# Fitting a minibinder to a metal-sensitive transcriptional regulator

A helical surface rich in leucine and isoleucine, bordered by polar and charged groups, poses a double problem: a binder must cover the hydrocarbon closely while accommodating neighbors that prefer water. Here that surface belonged to a metal-sensitive transcriptional regulator from the Terrabacteria group, possibly one domain of it. All structures and binding effects were model predictions, and experiments might show otherwise.

Target sequence: MKCDITIVNRLKRTQGQVNGVLKLIDNQASCEDIVTQLKAIRSSVDRVIGLITTSNLVQKIEEINKVDLEGIDEALNLLIKSI

Starting binder: DGMFAALAILILKQTIKAMKKDGVTEGIDEIEKNVEAELEKNKGDIVKVYNIEDNFLKLAIKKAKSKKAKKAIKDIRDAFKDYFEHLMYKLANQ

Predicted complex (target, then binder):
Amino acid sequence: MKCDITIVNRLKRTQGQVNGVLKLIDNQASCEDIVTQLKAIRSSVDRVIGLITTSNLVQKIEEINKVDLEGIDEALNLLIKSI
Amino acid sequence: DGMFAALAILILKQTIKAMKKDGVTEGIDEIEKNVEAELEKNKGDIVKVYNIEDNFLKLAIKKAKSKKAKKAIKDIRDAFKDYFEHLMYKLANQ
């Protein structure tokens, strides 16, 4: 599967963070506070990109010989499945 | 440390296996051995590892005989590039 419920849930969390920034602006938060929250949002999006790119790579490797990557060296599995 | 090189070696071995299934056998074991050695030699330099693997994948696409094999190897190459670019972005923004 290209994208799953985990990606949707992470994006919903990011949506909440954006709404939180809008509330900070309404409450006249400093530019420094706003930038800090925007950096957190950027980090959340980066993690989604990492999840998608890693999952897509694993899928393409599995598809080329119709192999399951289970049983591959533990270190390789951790690298492929984590960001 | 060498985790990216290990991933590149995994991709190398799966791609070689697919090329052999596609009927590409001449010189393929030598290519595999030479590329694996270069990946190991350079495993501490993720940019060199990426370039070595990408050059191999380009060659593999060219040597593959069927459209299906060419597409599958191209899909791996594109996915590997996206993964590498994200890895480089993360390292630059630590």

The 94-residue binder met the target through its first and fourth helices. Each variant edited the best design so far and was compared with it, and only improvements were carried forward.

## Variant 1

The binder edits were isoleucine 11 to threonine (helix 1) and alanine 79 to arginine (helix 4). The isoleucine had touched target Ile61, the alanine target Asn56 and Leu57. The pair made predicted binding far worse. No reliable complex emerged, so contacts could not explain the loss.

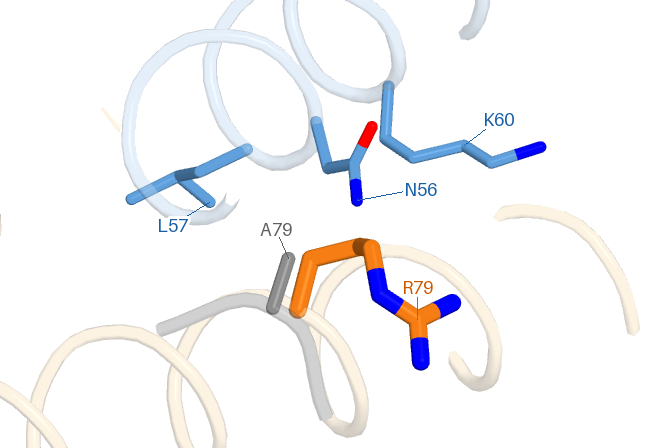
Alanine 79 to arginine, with the old side chain gray, the new one orange, and target Asn56, Leu57 and Lys60 blue. These views use one predicted model apiece and draw its polar contacts as dashes; the text counts only contacts that most of the models share.

## Variant 2

Helix 4 received alanine 72 to isoleucine and isoleucine 76 to methionine. Both originals had touched target Ile64, the isoleucine also Lys60 and Ile61. Per the model, the edits probably lowered affinity. The replacements kept those partners, but binder Phe80 lost target Leu57, suggesting that the new shapes disturbed nearby packing.

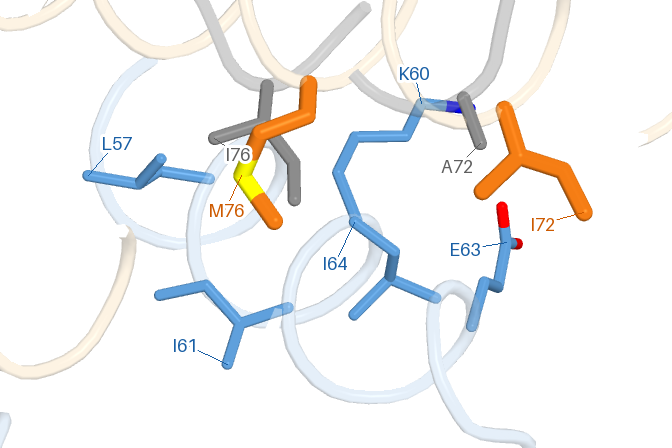
Isoleucine 76 to methionine and alanine 72 to isoleucine, with target Lys60, Ile61 and Ile64.

## Variant 3

Leucine 7 to tyrosine altered a helix 1 contact with target Leu57 and Leu79, and isoleucine 76 to glycine altered the contact with Lys60, Ile61 and Ile64. Computed affinity appeared much lower. The binder found no dependable placement, perhaps because one edit crowded the interface while the other left a cavity.

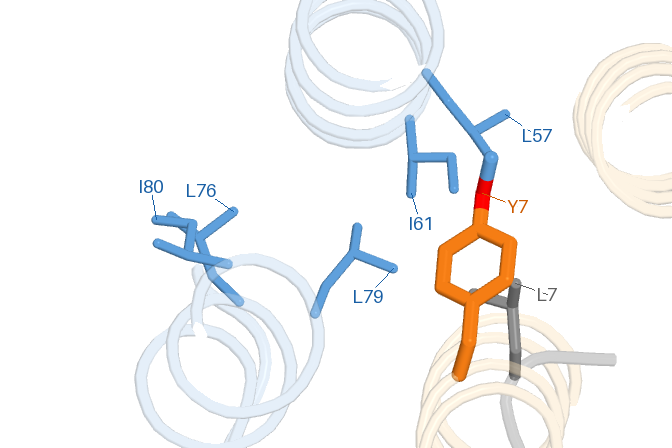
Leucine 7 to tyrosine, with target Leu57, Leu76 and Leu79.

## Variant 4

Lysine 21 to serine, where helix 1 grazed target Asn65, accompanied alanine 79 to valine, against target Asn56 and Leu57. The binder was predicted to bind far worse. Without a trustworthy bound structure, the cause remained unclear.

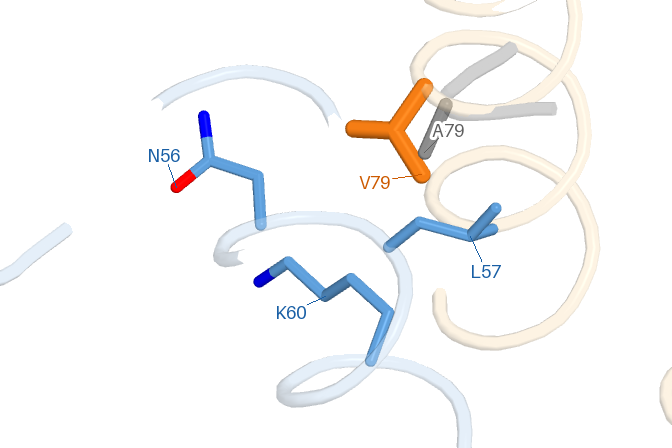
Alanine 79 to valine, with target Asn56, Leu57 and Lys60.

## Variant 5

Alanine 6 to isoleucine changed a helix 1 residue without a steady partner, while isoleucine 76 to tryptophan changed one against target Lys60, Ile61 and Ile64. According to the model, affinity probably fell sharply. No convincing complex formed, possibly because tryptophan was too bulky.

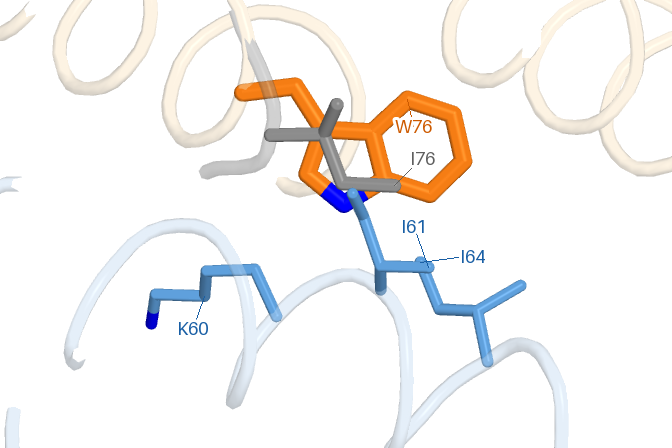
Isoleucine 76 to tryptophan, with target Lys60, Ile61 and Ile64.

## Variant 6

Helix 1 received alanine 6 to leucine and alanine 18 to glycine. Only the latter alanine had a steady partner, target Ile64. Predicted affinity seemed lower. The leucine reached target Leu79, and the glycine traded packing for a backbone hydrogen bond to target Asn65. Lost packing and a more flexible helix may have outweighed the gains.

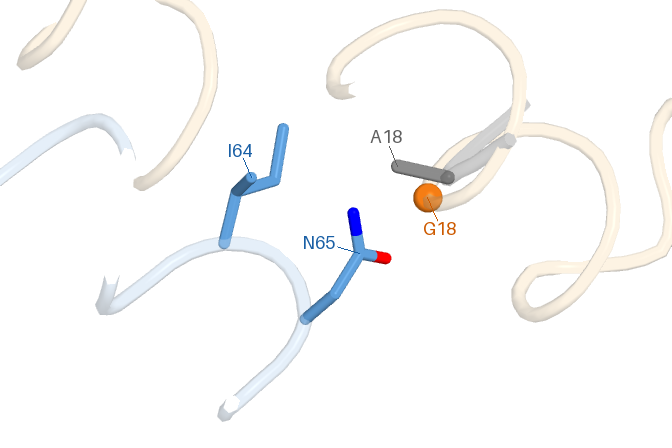
Alanine 18 to glycine, with target Ile64 and Asn65.

## Variant 7

Glycine 2 to proline, in a loop without lasting target contact, accompanied alanine 72 to glycine, against target Ile64. The edits made little difference to predicted binding. The proline stayed unengaged and the new glycine only brushed Ile64, suggesting that the lost methyl group mattered little.

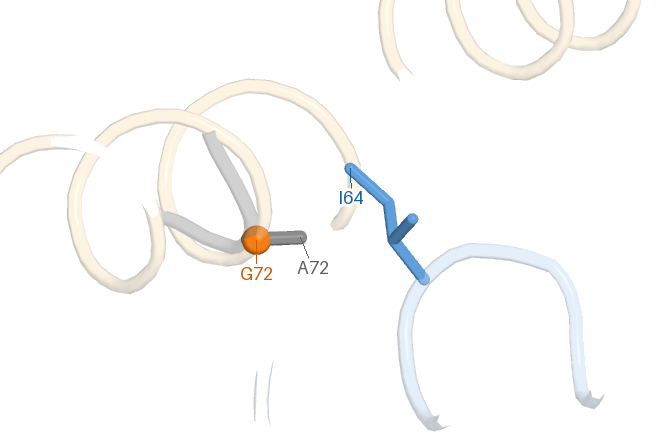
Alanine 72 to glycine, with target Ile64.

## Variant 8

Lysine 17 to leucine changed a helix 1 contact with target Asn65, and methionine 88 to glutamine changed an unengaged helix 4 residue. Per the model, affinity probably stayed about the same. The leucine still rested on Asn65, so that contact apparently needed no charge.

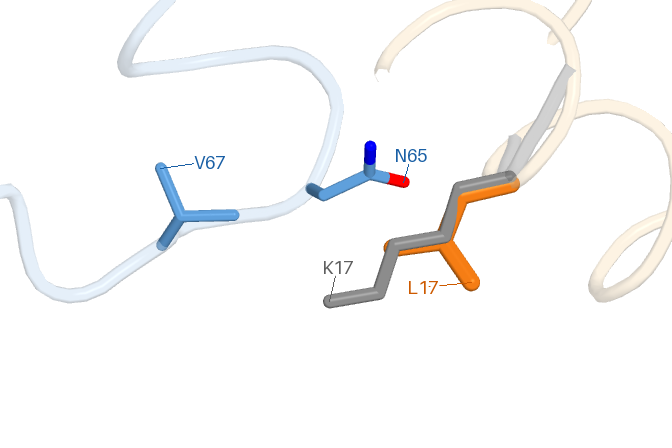
Lysine 17 to leucine, with target Asn65 and Val67.

## Variant 9

Tyrosine 83 to asparagine and lysine 90 to alanine replaced helix 4 residues touching target Leu57 and Ile83, respectively. Modelled affinity appeared far lower. Both contacts survived and the asparagine hydrogen-bonded to target Thr54, but binder Tyr89 lost its hydrogen bond to target Asp46. The smaller side chains probably buried less nonpolar surface.

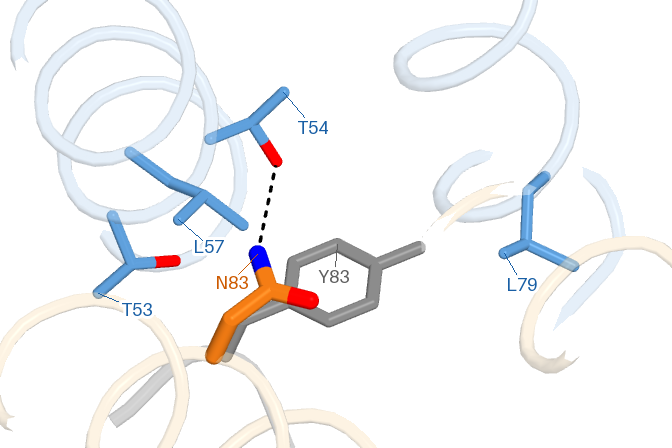
Tyrosine 83 to asparagine, with target Thr53, Thr54 and Leu57.

## Variant 10

Isoleucine 11 to methionine, against target Ile61, came with alanine 79 to glutamate, against target Asn56 and Leu57. Together they made predicted binding worse. Those contacts persisted, though binder Tyr89 lost its hydrogen bond to target Asp46. A larger, charged group beside Leu57 may have fitted poorly.

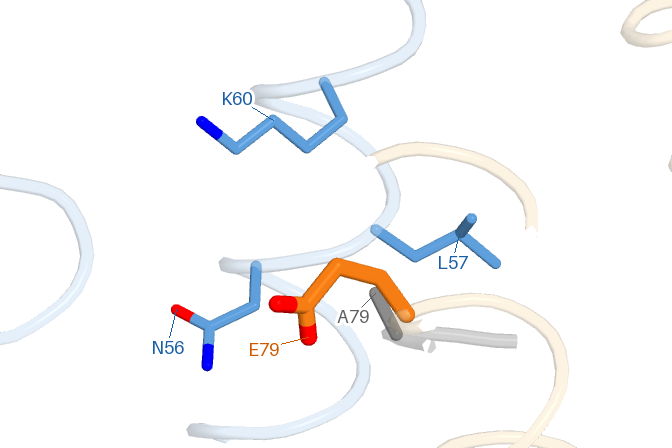
Alanine 79 to glutamate, with target Asn56, Leu57 and Lys60.

## Variant 11

Alanine 6 to proline, at an unengaged position, joined tyrosine 89 to phenylalanine in helix 4. The tyrosine had packed against and hydrogen-bonded to target Asp46. The model suggested essentially unaltered affinity. The phenylalanine kept only the packing, while binder Lys90 gained a salt bridge to Asp46 and binder Gln94 reached target Ile83, perhaps compensating.

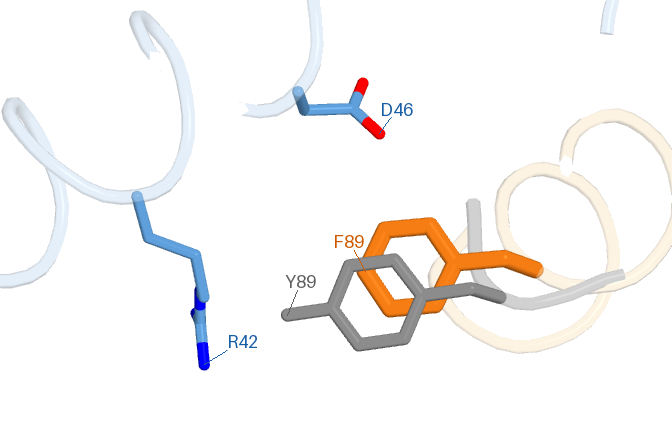
Tyrosine 89 to phenylalanine, with target Arg42 and Asp46.

## Variant 12

Leucine 10 to isoleucine and lysine 17 to tyrosine changed helix 1 contacts with target Ile72 and Asn65, respectively. Computed affinity seemed about the same. Both replacements kept their partners, suggesting that these positions tolerated some change of shape.

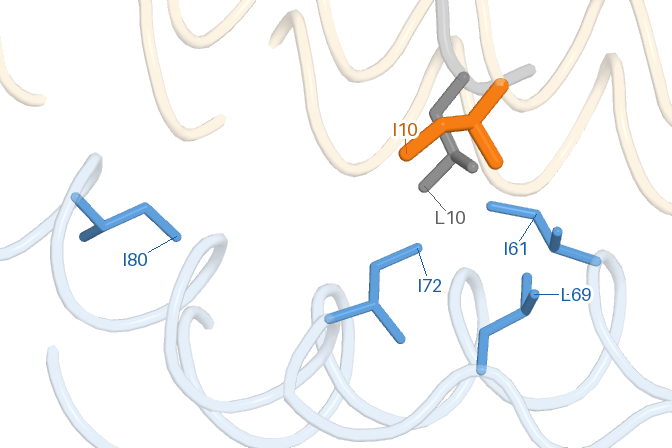
Leucine 10 to isoleucine, with target Leu69 and Ile72.

## Variant 13

The edits were leucine 7 to methionine and tyrosine 83 to serine. Both originals had touched target Leu57, the leucine also Leu79. The binder was predicted to bind worse. The methionine exchanged target Leu79 for Leu76, and the serine merely grazed Thr53 and Leu57, probably leaving nonpolar surface uncovered.

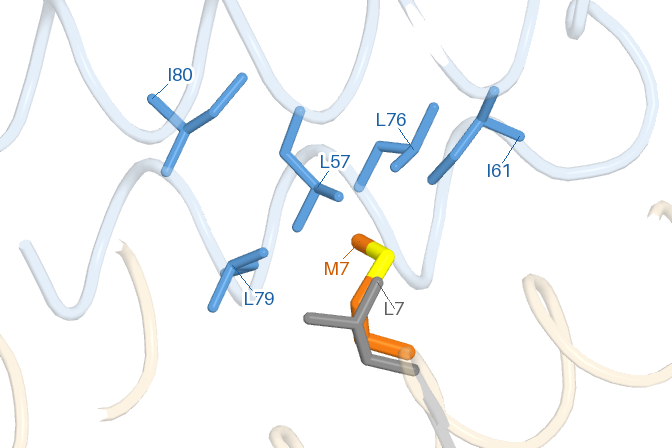
Leucine 7 to methionine, with target Leu57, Leu76 and Leu79.

## Variant 14

Aspartate 1 to serine changed the unengaged amino terminus, and lysine 90 to leucine changed a contact with target Ile83. Per the model, the pair probably boosted affinity, and both edits were carried forward. The serine found no steady partner, whereas the leucine touched target Asp46, Ile80 and Ile83. Broader hydrophobic packing was a plausible reason, although neither edit was tried alone.

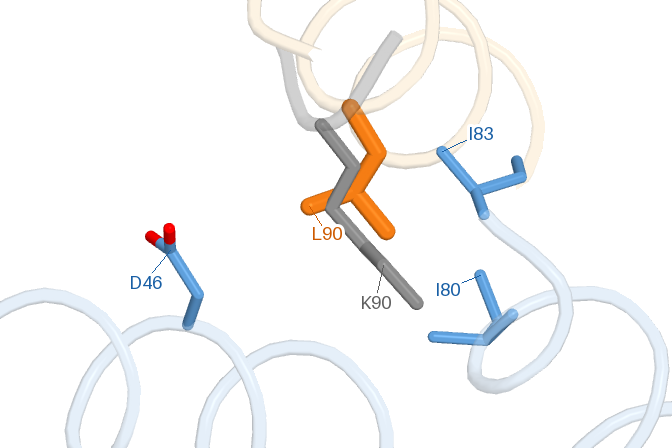
Lysine 90 to leucine, with target Asp46, Ile80 and Ile83.

## Variant 15

Alanine 72 to glycine, against target Ile64, accompanied histidine 86 to phenylalanine in helix 4. The histidine had touched target Asp46 and Ile49 and hydrogen-bonded to the backbone of Asp46 and Gly50. Predicted affinity appeared higher, and both edits were kept.

The glycine only skimmed Ile64. The phenylalanine gave up the hydrogen bonds but covered target Asp46, Ile49, Gly50 and Ile80, while binder Tyr83 gained target Thr53. Since the glycine edit had been part of a neutral pair in variant 7, burial of the nonpolar ring seemed the likelier explanation.

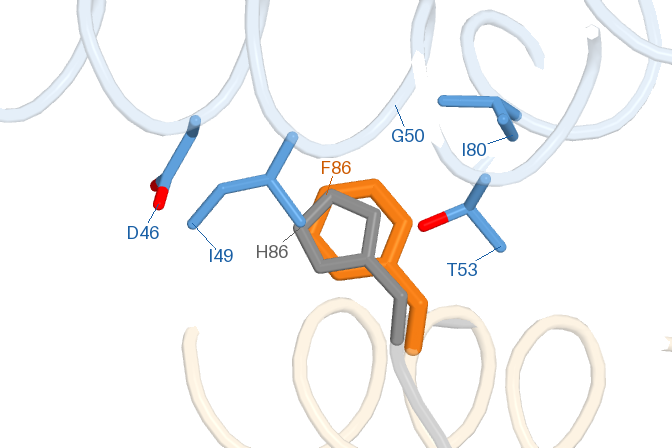
Histidine 86 to phenylalanine, with target Asp46, Ile49, Gly50 and Ile80.

## Variant 16

Lysine 17 to leucine, against target Asn65, joined tyrosine 83 to phenylalanine. By now the tyrosine touched target Thr53, Leu57, Leu76, Leu79 and Ile80 and hydrogen-bonded to the Leu76 backbone. The edits left predicted binding about the same. The leucine retained Asn65, and the phenylalanine lost only Thr53 and the hydrogen bond, suggesting that the ring mattered more than its hydroxyl.

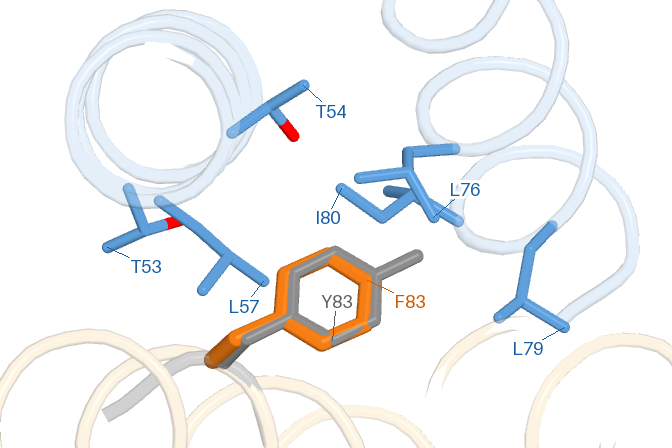
Tyrosine 83 to phenylalanine, with target Leu57, Leu76, Leu79 and Ile80.

## Variant 17

Alanine 79 to valine changed a residue now against target Leu57 and Lys60, and tyrosine 83 to methionine replaced the ring amid target Leu57, Leu76 and Leu79. The model indicated a probable drop in affinity. The valine added target Asn56, while the methionine reached Thr54 but lost Leu76 and Leu79. Binder Phe80 and Leu90 also lost contacts. Crowding by valine, loss of the ring, or both could have been responsible.

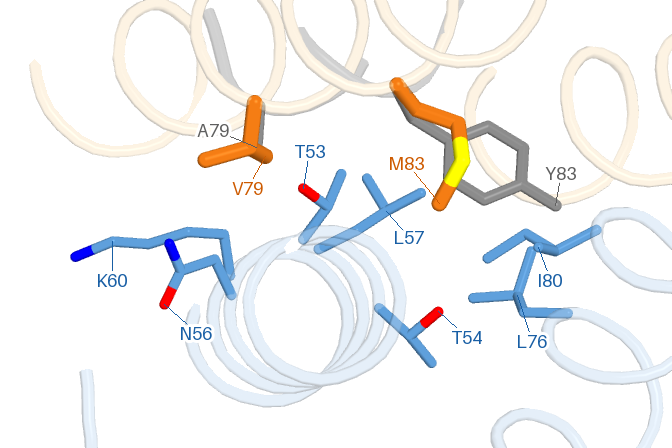
Tyrosine 83 to methionine and alanine 79 to valine, with target Thr54, Asn56, Leu57 and Leu76.

## Variant 18

Glutamine 14 to tyrosine in helix 1 came with glycine 72 to lysine. The glutamine had touched target Ile61 and made side-chain and backbone hydrogen bonds to Asn65, and the glycine had grazed Ile64. Computed affinity seemed lower. The lysine rested on Ile64, and the tyrosine added target Val67 and Leu69 but kept only the backbone bond. Binder Leu10 lost Leu69, so the new packing may have displaced old packing while costing a polar contact.

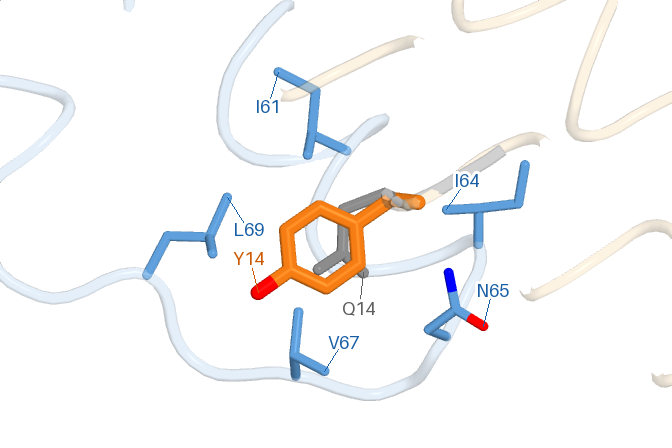
Glutamine 14 to tyrosine, with target Ile61, Asn65, Val67 and Leu69.

## Variant 19

Helix 4 received isoleucine 73 to arginine and leucine 90 to phenylalanine. The isoleucine had brushed target Ile64, and the leucine had lain against Ile80 and Ile83. The pair made predicted binding far worse. The arginine scarcely reached Ile64, the phenylalanine kept only Ile83, and binder Leu87 lost target Leu79 and Ile80. The bulkier ring or the new charge may have unsettled the helix.

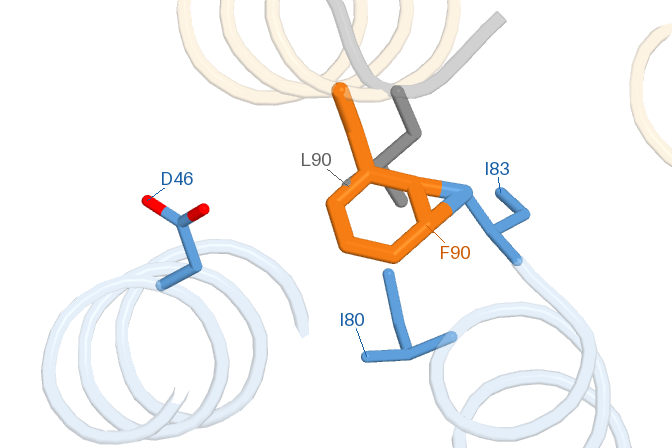
Leucine 90 to phenylalanine, with target Asp46, Ile80 and Ile83.

## What the target favored

The best design overall was variant 15, carrying aspartate 1 to serine, alanine 72 to glycine, histidine 86 to phenylalanine and lysine 90 to leucine.

Final binder: SGMFAALAILILKQTIKAMKKDGVTEGIDEIEKNVEAELEKNKGDIVKVYNIEDNFLKLAIKKAKSKKAKKGIKDIRDAFKDYFEFLMYLLANQ

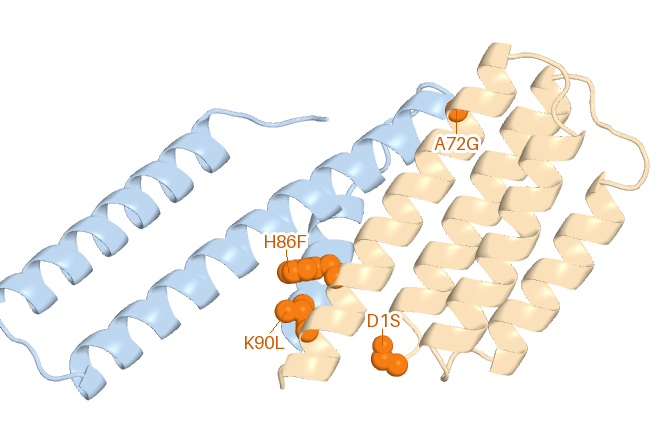
The final complex, with the target pale blue, the binder pale orange and side chains differing from the start as orange spheres.

The predictions favored a closely fitted nonpolar face on binder helix 4: an aromatic ring at 83 among the target's leucines, phenylalanine at 86 over target Ile49 and Gly50, and leucine at 90 against target Ile80 and Ile83. They also favored keeping binder Ile76 and the small Ala79, along with helix 1's aliphatic Leu7 and Ile11 and hydrogen-bonding Gln14. Binder positions 10, 17 and 89 tolerated the replacements tried.

The predictions disfavored enlarging binder position 79, reshaping 76, removing the ring at 83, or introducing one at 7, 14 or 90. Because edits came in pairs, these preferences remained inferences, but together they pointed to side chains matched to the available space over hydrophobic bulk alone.